# A nanobody against a DUF5615 family PIN-like protein

The nanobody covers a compact patch on a DUF5615 family PIN-like protein from Synechococcales. An alanine-rich helix forms one side of the patch, and the end of another helix and the loop that follows it form the other. Small and hydrophobic side chains make up much of this surface, with charged groups around its edge.

Target sequence: MHVGLAGAKDAAVFAHALARDQIVVTVNVGDFIRLAATIEVHPGVIALREAGLSAEQQWLRVQSACQLIQQRKDTDLINRVLEIQSEAVDVWHEIPAS

Starting nanobody: QVQLVESGGGLVQAGGSLRLSCAASGSTSSIFLVGWYRQAPGKERELVAAILIRDDGTYYADSVKGRFTISRDNAKNTVYLQMNSLKPEDTAVYYCAARTRRDYRLYWGQGTQVTVSS

Predicted complex (target, then binder):
Amino acid sequence: MHVGLAGAKDAAVFAHALARDQIVVTVNVGDFIRLAATIEVHPGVIALREAGLSAEQQWLRVQSACQLIQQRKDTDLINRVLEIQSEAVDVWHEIPAS
Amino acid sequence: QVQLVESGGGLVQAGGSLRLSCAASGSTSSIFLVGWYRQAPGKERELVAAILIRDDGTYYADSVKGRFTISRDNAKNTVYLQMNSLKPEDTAVYYCAARTRRDYRLYWGQGTQVTVSS
Repeated sequence: MHVGLAGAKDAAVFAHALARDQIVVTVNVGDFIRLAATIEVHPGVIALREAGLSAEQQWLRVQSACQLIQQRKDTDLINRVLEIQSEAVDVWHEIPAS
Repeated sequence: QVQLVESGGGLVQAGGSLRLSCAASGSTSSIFLVGWYRQAPGKERELVAAILIRDDGTYYADSVKGRFTISRDNAKNTVYLQMNSLKPEDTAVYYCAARTRRDYRLYWGQGTQVTVSS
């Protein structure tokens, strides 16, 4: 698990996360979905689409997403984007498609 | 199975340069990431640089930015770490490691010693 600082939108973010066995968390949903679609392998992305969240609320969403991932039998996030649309709504994408 | 062999380590004076090589053999087509790591005595192993084999992504630790360059030669299945402006604090055993799509396992080389004298 880890926290990437937002701002960098290039493949360096994914190289760093992959080398550290970390996933990427972002509020910049569109840019990271586009980046994920152009790269062969990325470590997994948790994308927070809900606007207006405080830092505390964002952290709670990330913690809930991590627990959801651990509760599913398939914990492999490679080339997957988990989009958190609201507190109770999540969407899984396979990007890039295998 | 992937096997990695590092080479290019040695003794060099501060301010000097070395180029490390990480040659991969075996099922190399499944490799998507190669990283260089280093470990000084009494310290934890740390990530130095990484490269996505088929993409343009590279990463460098802050302590080596501007001095080290990671690159690849896909025809030779080899990744390089060019180390310039070496400092005594760069002294460490340097390891390459590769991550594969097949099992996402990190395969390690045996390491090469780099010693930078003042």

All structures and binding outcomes here come from computation, not from measurement. Residues are numbered sequentially along each chain, with no antibody numbering scheme. Every replacement is made in the nanobody, and each design is compared with the baseline, the best sequence found up to that point.

## CDR2 and the neighbouring loops

L52R is predicted to be very damaging. In the starting nanobody, L52 of CDR2 rests against the target's A15 and I39, bridging the two helices. With arginine there, the model cannot place the nanobody reliably. The likely reason is that a long, charged side chain fits poorly between two nonpolar residues, which offer nothing to compensate for the water it gives up.

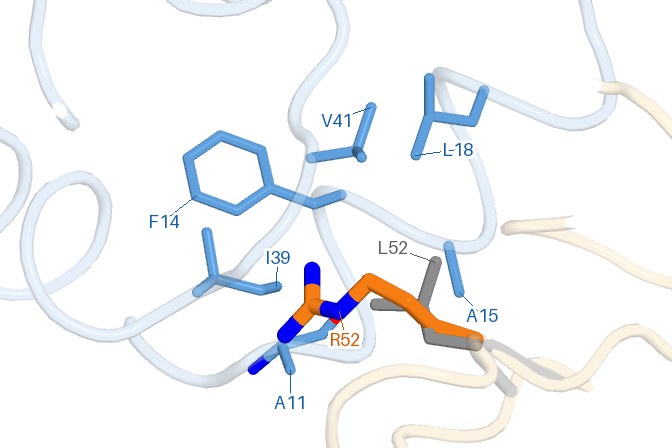
L52R laid onto the baseline pose near the target's A15 and I39, with the old side chain gray, the new one orange and target residues blue. In every panel, a dashed line is a polar contact in that particular model; some don't hold up in repeat predictions, and the text doesn't count them.

The calculation strongly disfavors F32D/R54Y/R101S, which alters all three binding loops. In the baseline, F32 touches the target's L18 and V41, R54 lies against E40, and R101 contacts V41 and forms a salt bridge with E40. The variant has no dependable pose. Removing two positive charges near a glutamate while adding a negative one is a plausible cause, though the blame cannot be divided among the replacements.

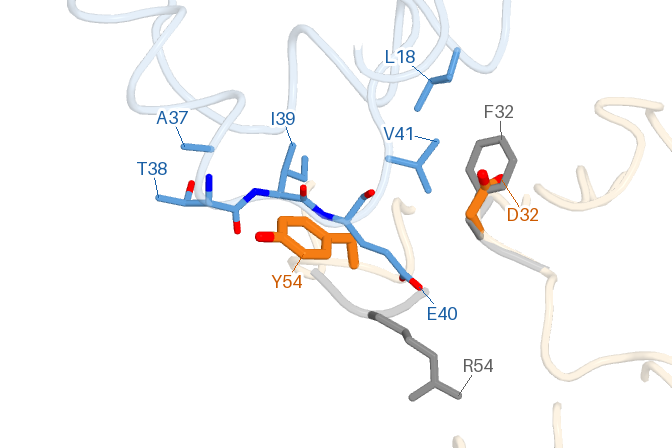
F32D and R54Y laid onto the baseline pose, with the target's L18, I39, E40 and V41.

G57Q makes the nanobody much less likely to bind, by the model. G57 in CDR2 only grazes the target's A11, A12 and A15, yet the docking becomes uncertain once it carries a side chain. Glycine may allow the loop to approach the helix closely, or to adopt a backbone shape that glutamine resists. The contacts cannot distinguish these explanations.

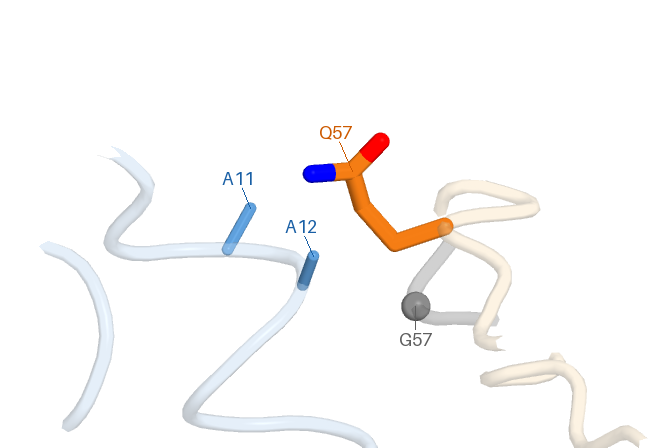
G57Q beside the target's A11 and A12.

## Contacts around the patch

With F32S, the nanobody is predicted to bind far worse. The phenylalanine in CDR1 spans the target's L18 and V41, and the serine variant yields no trustworthy complex. Serine is probably too short to reach either residue. This replacement also shows that a change at position 32 alone can upset the modelled interface.

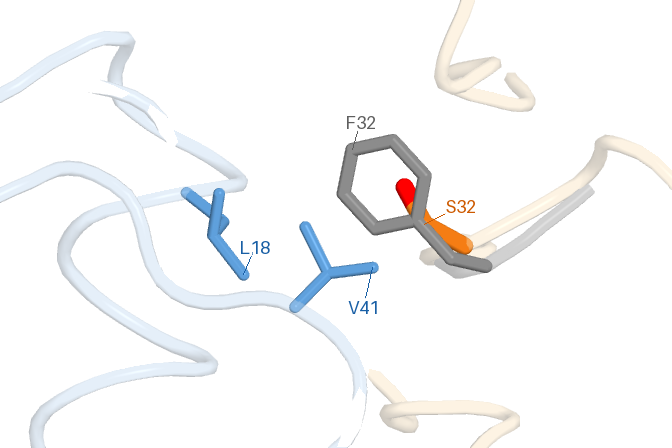
F32S laid onto the baseline pose, facing the target's L18 and V41.

Y59I is strongly disfavored by the calculation. Y59, at the end of CDR2, lies over the target's A15 and H16, and without it the model finds no convincing arrangement. Isoleucine is hydrophobic, but it is shorter and branches next to the backbone, so it probably cannot cover the helix as a flat ring does.

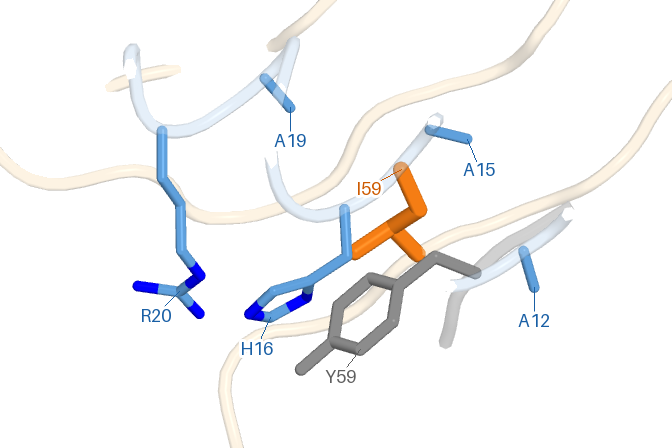
Y59I next to the target's A12, A15, H16 and A19.

R99S is predicted to be very harmful. R99 in CDR3 makes a hydrogen bond to the backbone of the target's L18, near the end of the alanine-rich helix, where carbonyl groups tend to be available to donors. The serine variant cannot be positioned with confidence. Serine can also donate a hydrogen bond, but it presumably lacks the reach, and it has no positive charge.

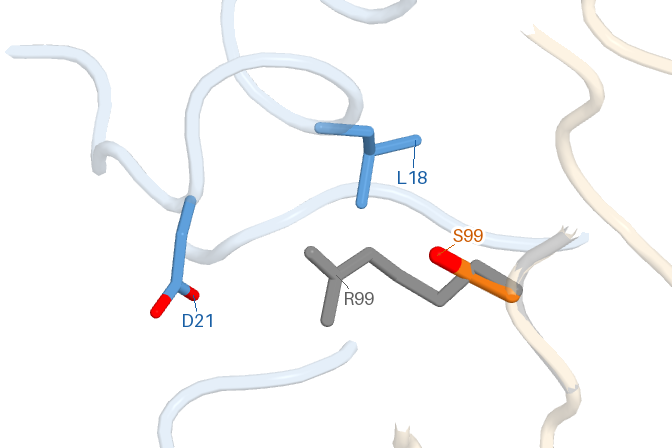
R99S laid onto the baseline pose near the target's L18 and D21.

For Y104L, the model again predicts far worse binding. Y104 in CDR3 leans on the target's I78, in a loop beyond the two helices. Leucine might seem a natural partner for isoleucine, yet no reliable pose emerges. The ring's breadth or its hydroxyl may matter, although that contact alone hardly explains so large a loss.

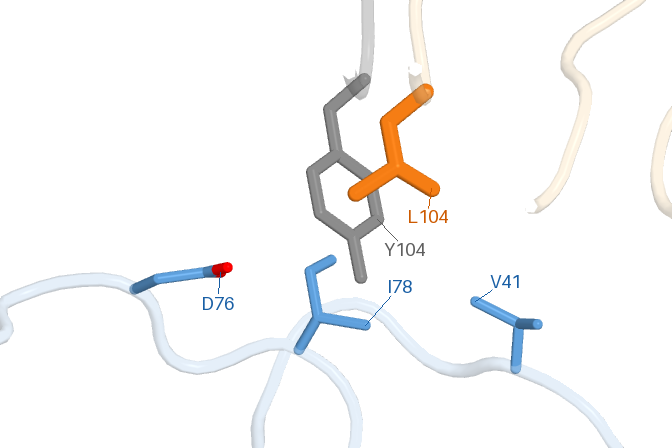
Y104L with the target's V41, D76 and I78.

## The face of the alanine-rich helix

L33T is predicted to be highly damaging. L33 in CDR1 sits against the target's A15, L18 and A19, a nonpolar stretch on one face of the helix. With threonine, the placement of the nanobody is unresolved. The shorter, partly polar side chain probably leaves a gap that the target's small alanines cannot fill.

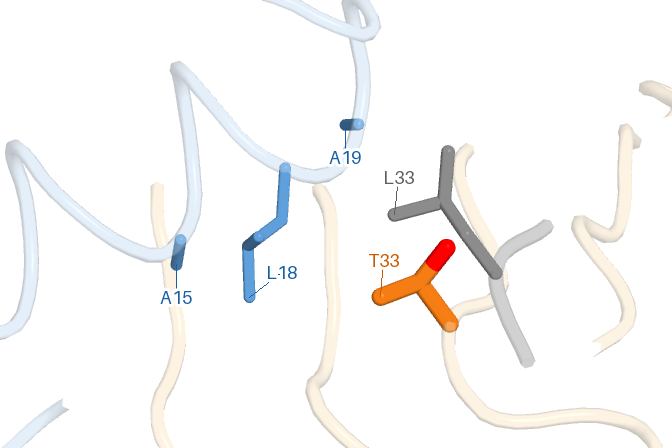
L33T facing the target's A15, L18 and A19.

L33K also leaves the nanobody much less likely to bind, by the model, and gives no settled complex. Lysine has the length that threonine lacks, but it brings a charge to the spot where leucine meets A15, L18 and A19. The target's D21 is nearby, but apparently offers no adequate compensation. Length alone seems insufficient at this position.

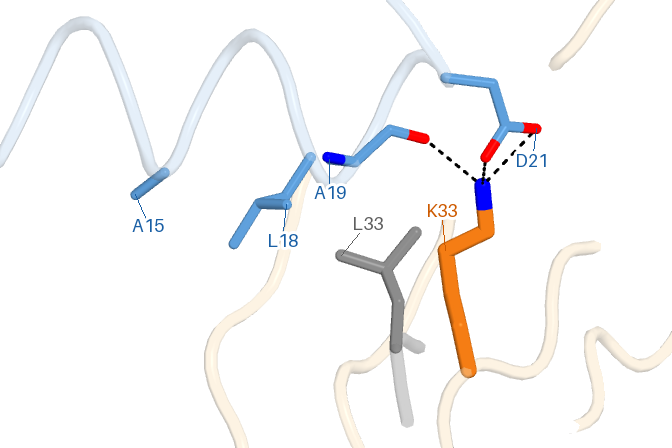
L33K near the target's A15, L18, A19 and D21.

The combination L33N/D55Y/R99K is heavily disfavored by the calculation. Besides the helix contacts of L33 and the hydrogen bond of R99, it disturbs D55 in CDR2. That aspartate touches the target's I39 and bonds to the backbone of E40, despite sharing the charge of E40. No credible pose remains. A polar asparagine against the nonpolar helix is a reasonable suspect, but this result cannot judge any one replacement.

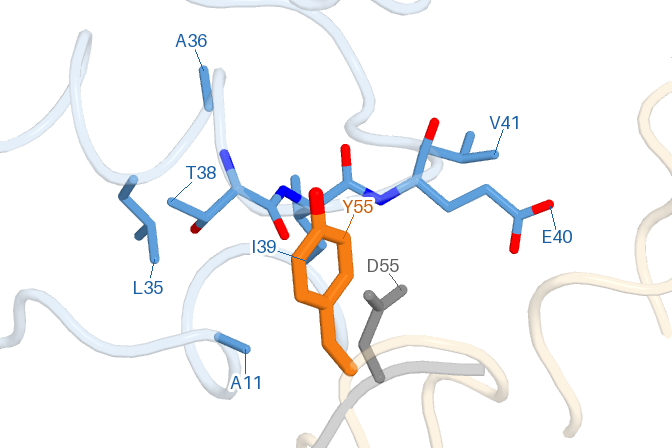
D55Y laid onto the baseline pose beside the target's T38, I39 and E40.

L52W is predicted to bind far worse. Tryptophan keeps the largely nonpolar character with which leucine meets the target's A15 and I39, but the model cannot settle on a binding position. Taken with L52R, this suggests that space between the helices is limited and that a double ring is too large for it.

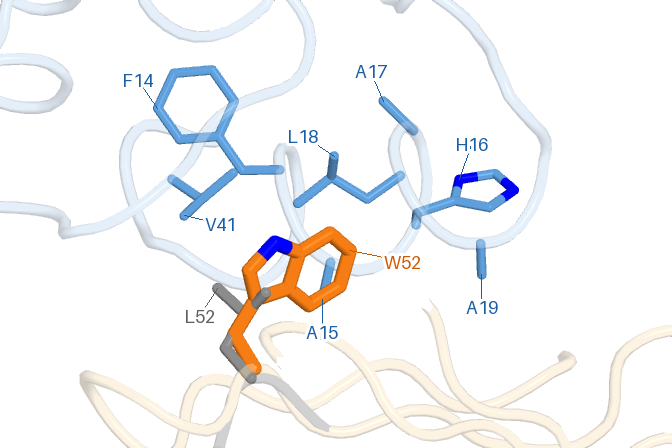
L52W laid onto the baseline pose among the target's F14, A15, L18 and V41.

L33V/Y59M/R99N is predicted to be severely harmful. The original residues all grip the same target helix: L33 at A15, L18 and A19, Y59 at A15 and H16, and R99 at the L18 backbone. Each replacement is smaller than the residue it displaces, and the complex is no longer well defined. They may loosen the grip together, but their separate effects are unknown.

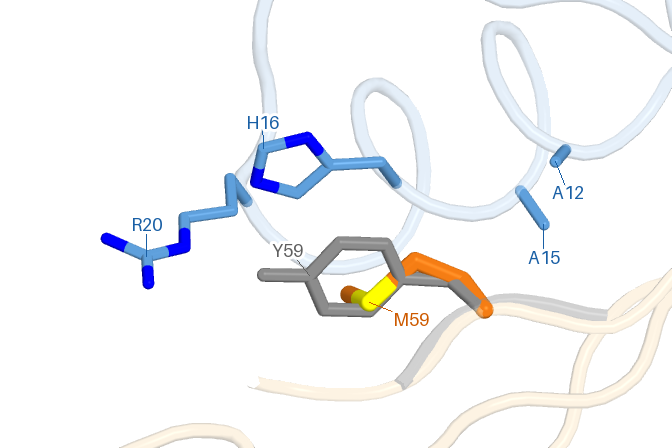
Y59M laid onto the baseline pose near the target's A12, A15, H16 and R20.

## CDR3 and the helix contacts

R99K on its own is predicted to be advantageous. Lysine keeps the hydrogen bond that arginine made to the target's L18 backbone and adds a salt bridge with D21. Its compact charged tip seems able to serve both partners at once. The loss seen with L33N/D55Y/R99K therefore probably arose from the other replacements, which shows how a combination can hide a useful change. The R99K design becomes the baseline.

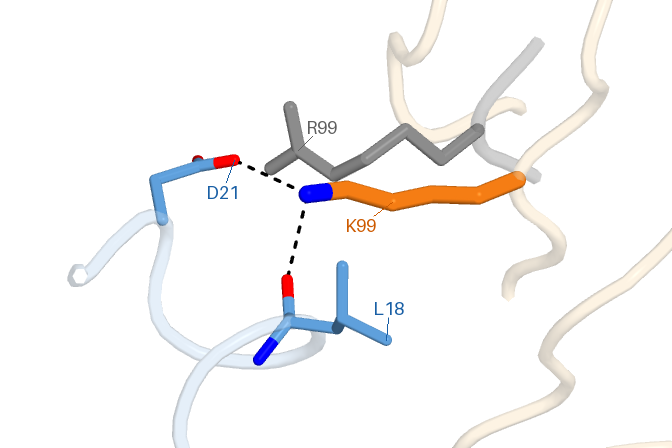
R99K with the target's L18 and D21.

L33I, made on this new baseline, is strongly disfavored by the calculation. Isoleucine has the same atoms as leucine, yet the fit against the target's A15, L18 and A19 gives way to an uncertain pose. Like threonine and valine, it branches at the first side-chain carbon. The site may need a side chain that is slim near the backbone and carries its nonpolar bulk farther out.

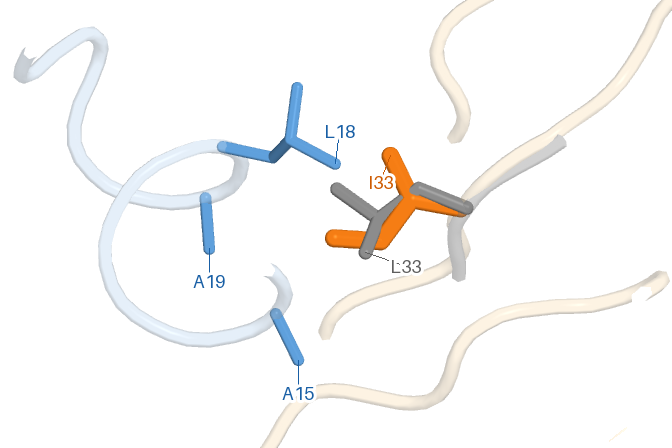
L33I facing the target's A15, L18 and A19.

L52Y makes binding much less likely, by the model. The leucine's contacts with the target's A15 and I39 are not replaced by any dependable arrangement. Arginine, tryptophan and tyrosine differ in chemistry but are all larger than leucine, so crowding is the simplest explanation for all three.

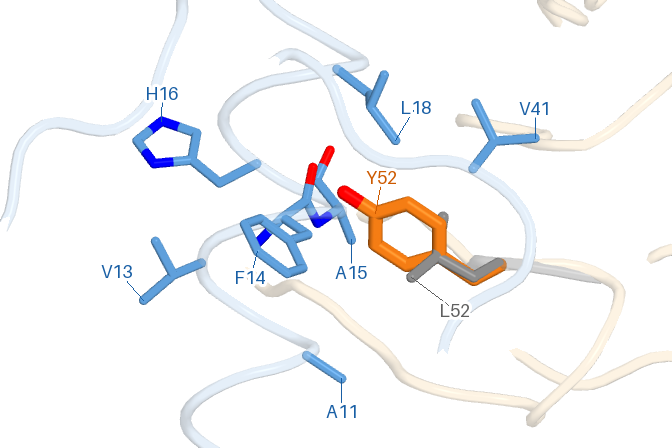
L52Y laid onto the baseline pose near the target's F14, A15, L18 and V41.

The calculation predicts far worse binding for L52W/D55L/K99E, and cannot dock it convincingly. The design repeats a tryptophan that was already disfavored alone, and removes the aspartate that bonds to the target's E40 backbone. It also puts a negative charge where K99 pairs with D21 and bonds to L18. Each change could be costly, and none is isolated here.

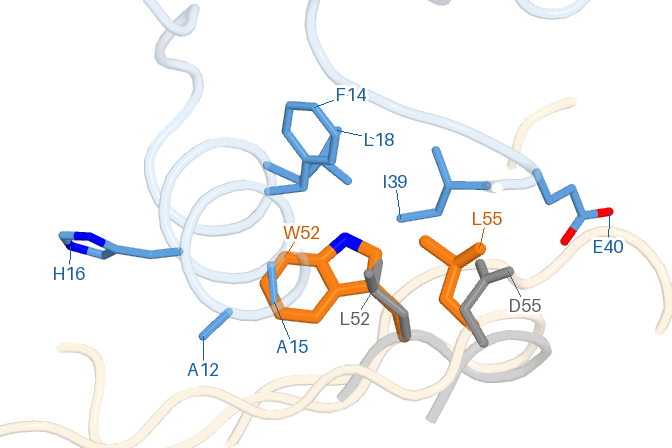
L52W and D55L laid onto the baseline pose, with the target's A15, L18, I39 and E40.

R101H is predicted to be very damaging. R101 in CDR3 lies along the target's E40 and V41 and forms a salt bridge with E40. Histidine is shorter and mostly uncharged at neutral pH, so it probably cannot maintain that pairing or cover the same surface. The resulting model has no secure pose.

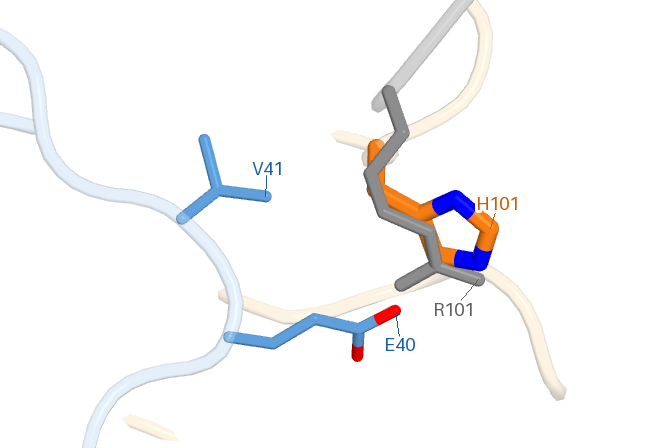
R101H beside the target's E40 and V41.

## CDR1 and its surroundings

S30D/L33M/T58I is favored by the calculation. Position 30 in CDR1 has no lasting contact with the target before or after, and position 58 in CDR2 still only brushes A12 and A15. M33 keeps the contacts with L18 and A19 but gives up A15. Elsewhere, the nanobody's R54 no longer rests on E40, and R101 loses its contact with V41.

These contacts do not explain the gain, and no single replacement can take the credit. Methionine is nonpolar and unbranched, which at least fits the pattern seen at position 33. All three replacements join K99 in the baseline.

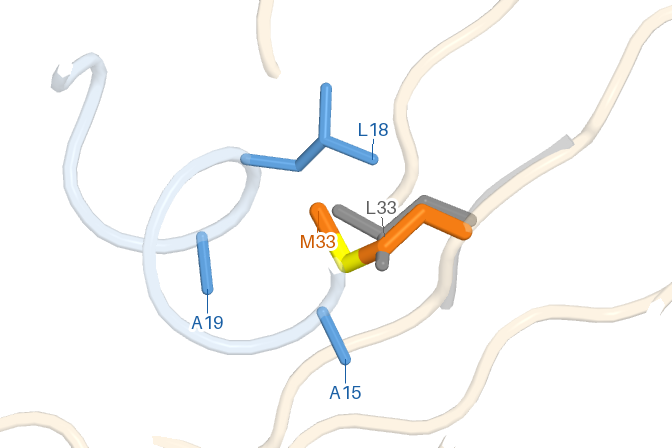
L33M against the target's A15, L18 and A19.

With F32R, the nanobody is predicted to bind better. Phenylalanine touched the target's L18 and V41. Arginine leaves L18 but keeps V41, lies against I39, donates a hydrogen bond to the I39 backbone and forms a salt bridge with E40. Its long stem appears to supply the coverage that serine could not, while its charged tip finds partners unavailable to phenylalanine.

The rest of the interface shifts too. The nanobody's L52 gains a contact with F14, and Y104 now touches and hydrogen-bonds to D21. Meanwhile, A50 loses its contact with A15, and D55 lets go of I39 and the E40 backbone. F32R is carried into the baseline.

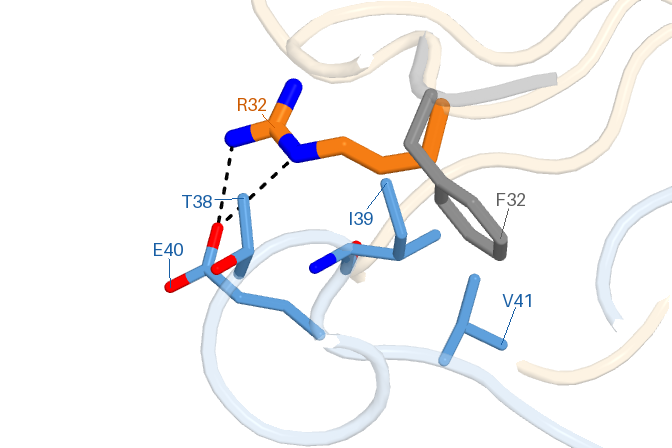
F32R near the target's I39, E40 and V41, with the previous nanobody laid onto the new pose.

## What this target wants from a binder

The best design carries S30D/F32R/L33M/T58I/R99K. It is predicted to bind far better than the starting nanobody, and its interface is modelled with confidence.

Final nanobody: QVQLVESGGGLVQAGGSLRLSCAASGSTSDIRMVGWYRQAPGKERELVAAILIRDDGIYYADSVKGRFTISRDNAKNTVYLQMNSLKPEDTAVYYCAAKTRRDYRLYWGQGTQVTVSS

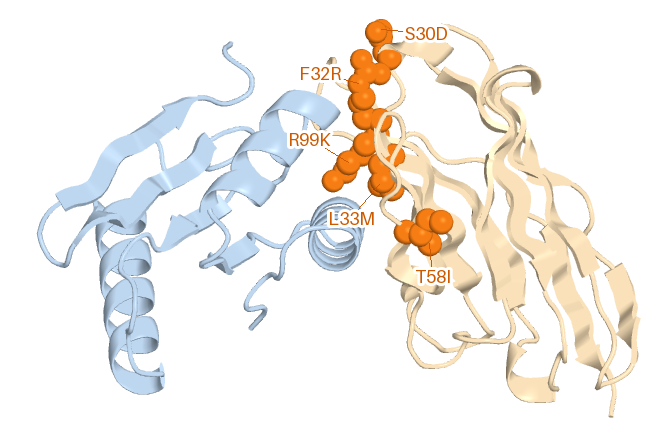
The whole final complex, with the target pale blue, the nanobody pale orange and the side chains that differ from the start as orange spheres.

At the centre, the predictions favor closely fitted nonpolar side chains. Nanobody position 33 suits leucine or methionine against the target's L18 and A19, and position 52 suits leucine against F14, A15 and I39. They also favor keeping glycine at 57, tyrosine at 59 over the target's H16, and tyrosine at 104, which reaches D21, V41, P43 and I78. The framework residues Y37 and L47, never varied, meet the helix at A19 and R20.

At the edge, the predictions favor long, positively charged side chains that reach both an acid and the target's backbone. Lysine at 99 serves D21 and L18, and arginine at 32 serves E40 and I39. Arginine is also preferred at 101, where it rests on E40. In the final model, the nanobody's R54 pairs with E40 and its D55 with R34, though neither was tested alone.

The predictions argue against larger residues at 52, against charge or branching next to the backbone at 33, and against shrinking 32, 59, 99, 101 or 104 to the residues tried. The modelled preference is for a snug nonpolar centre, with charges placed where the target offers them a partner.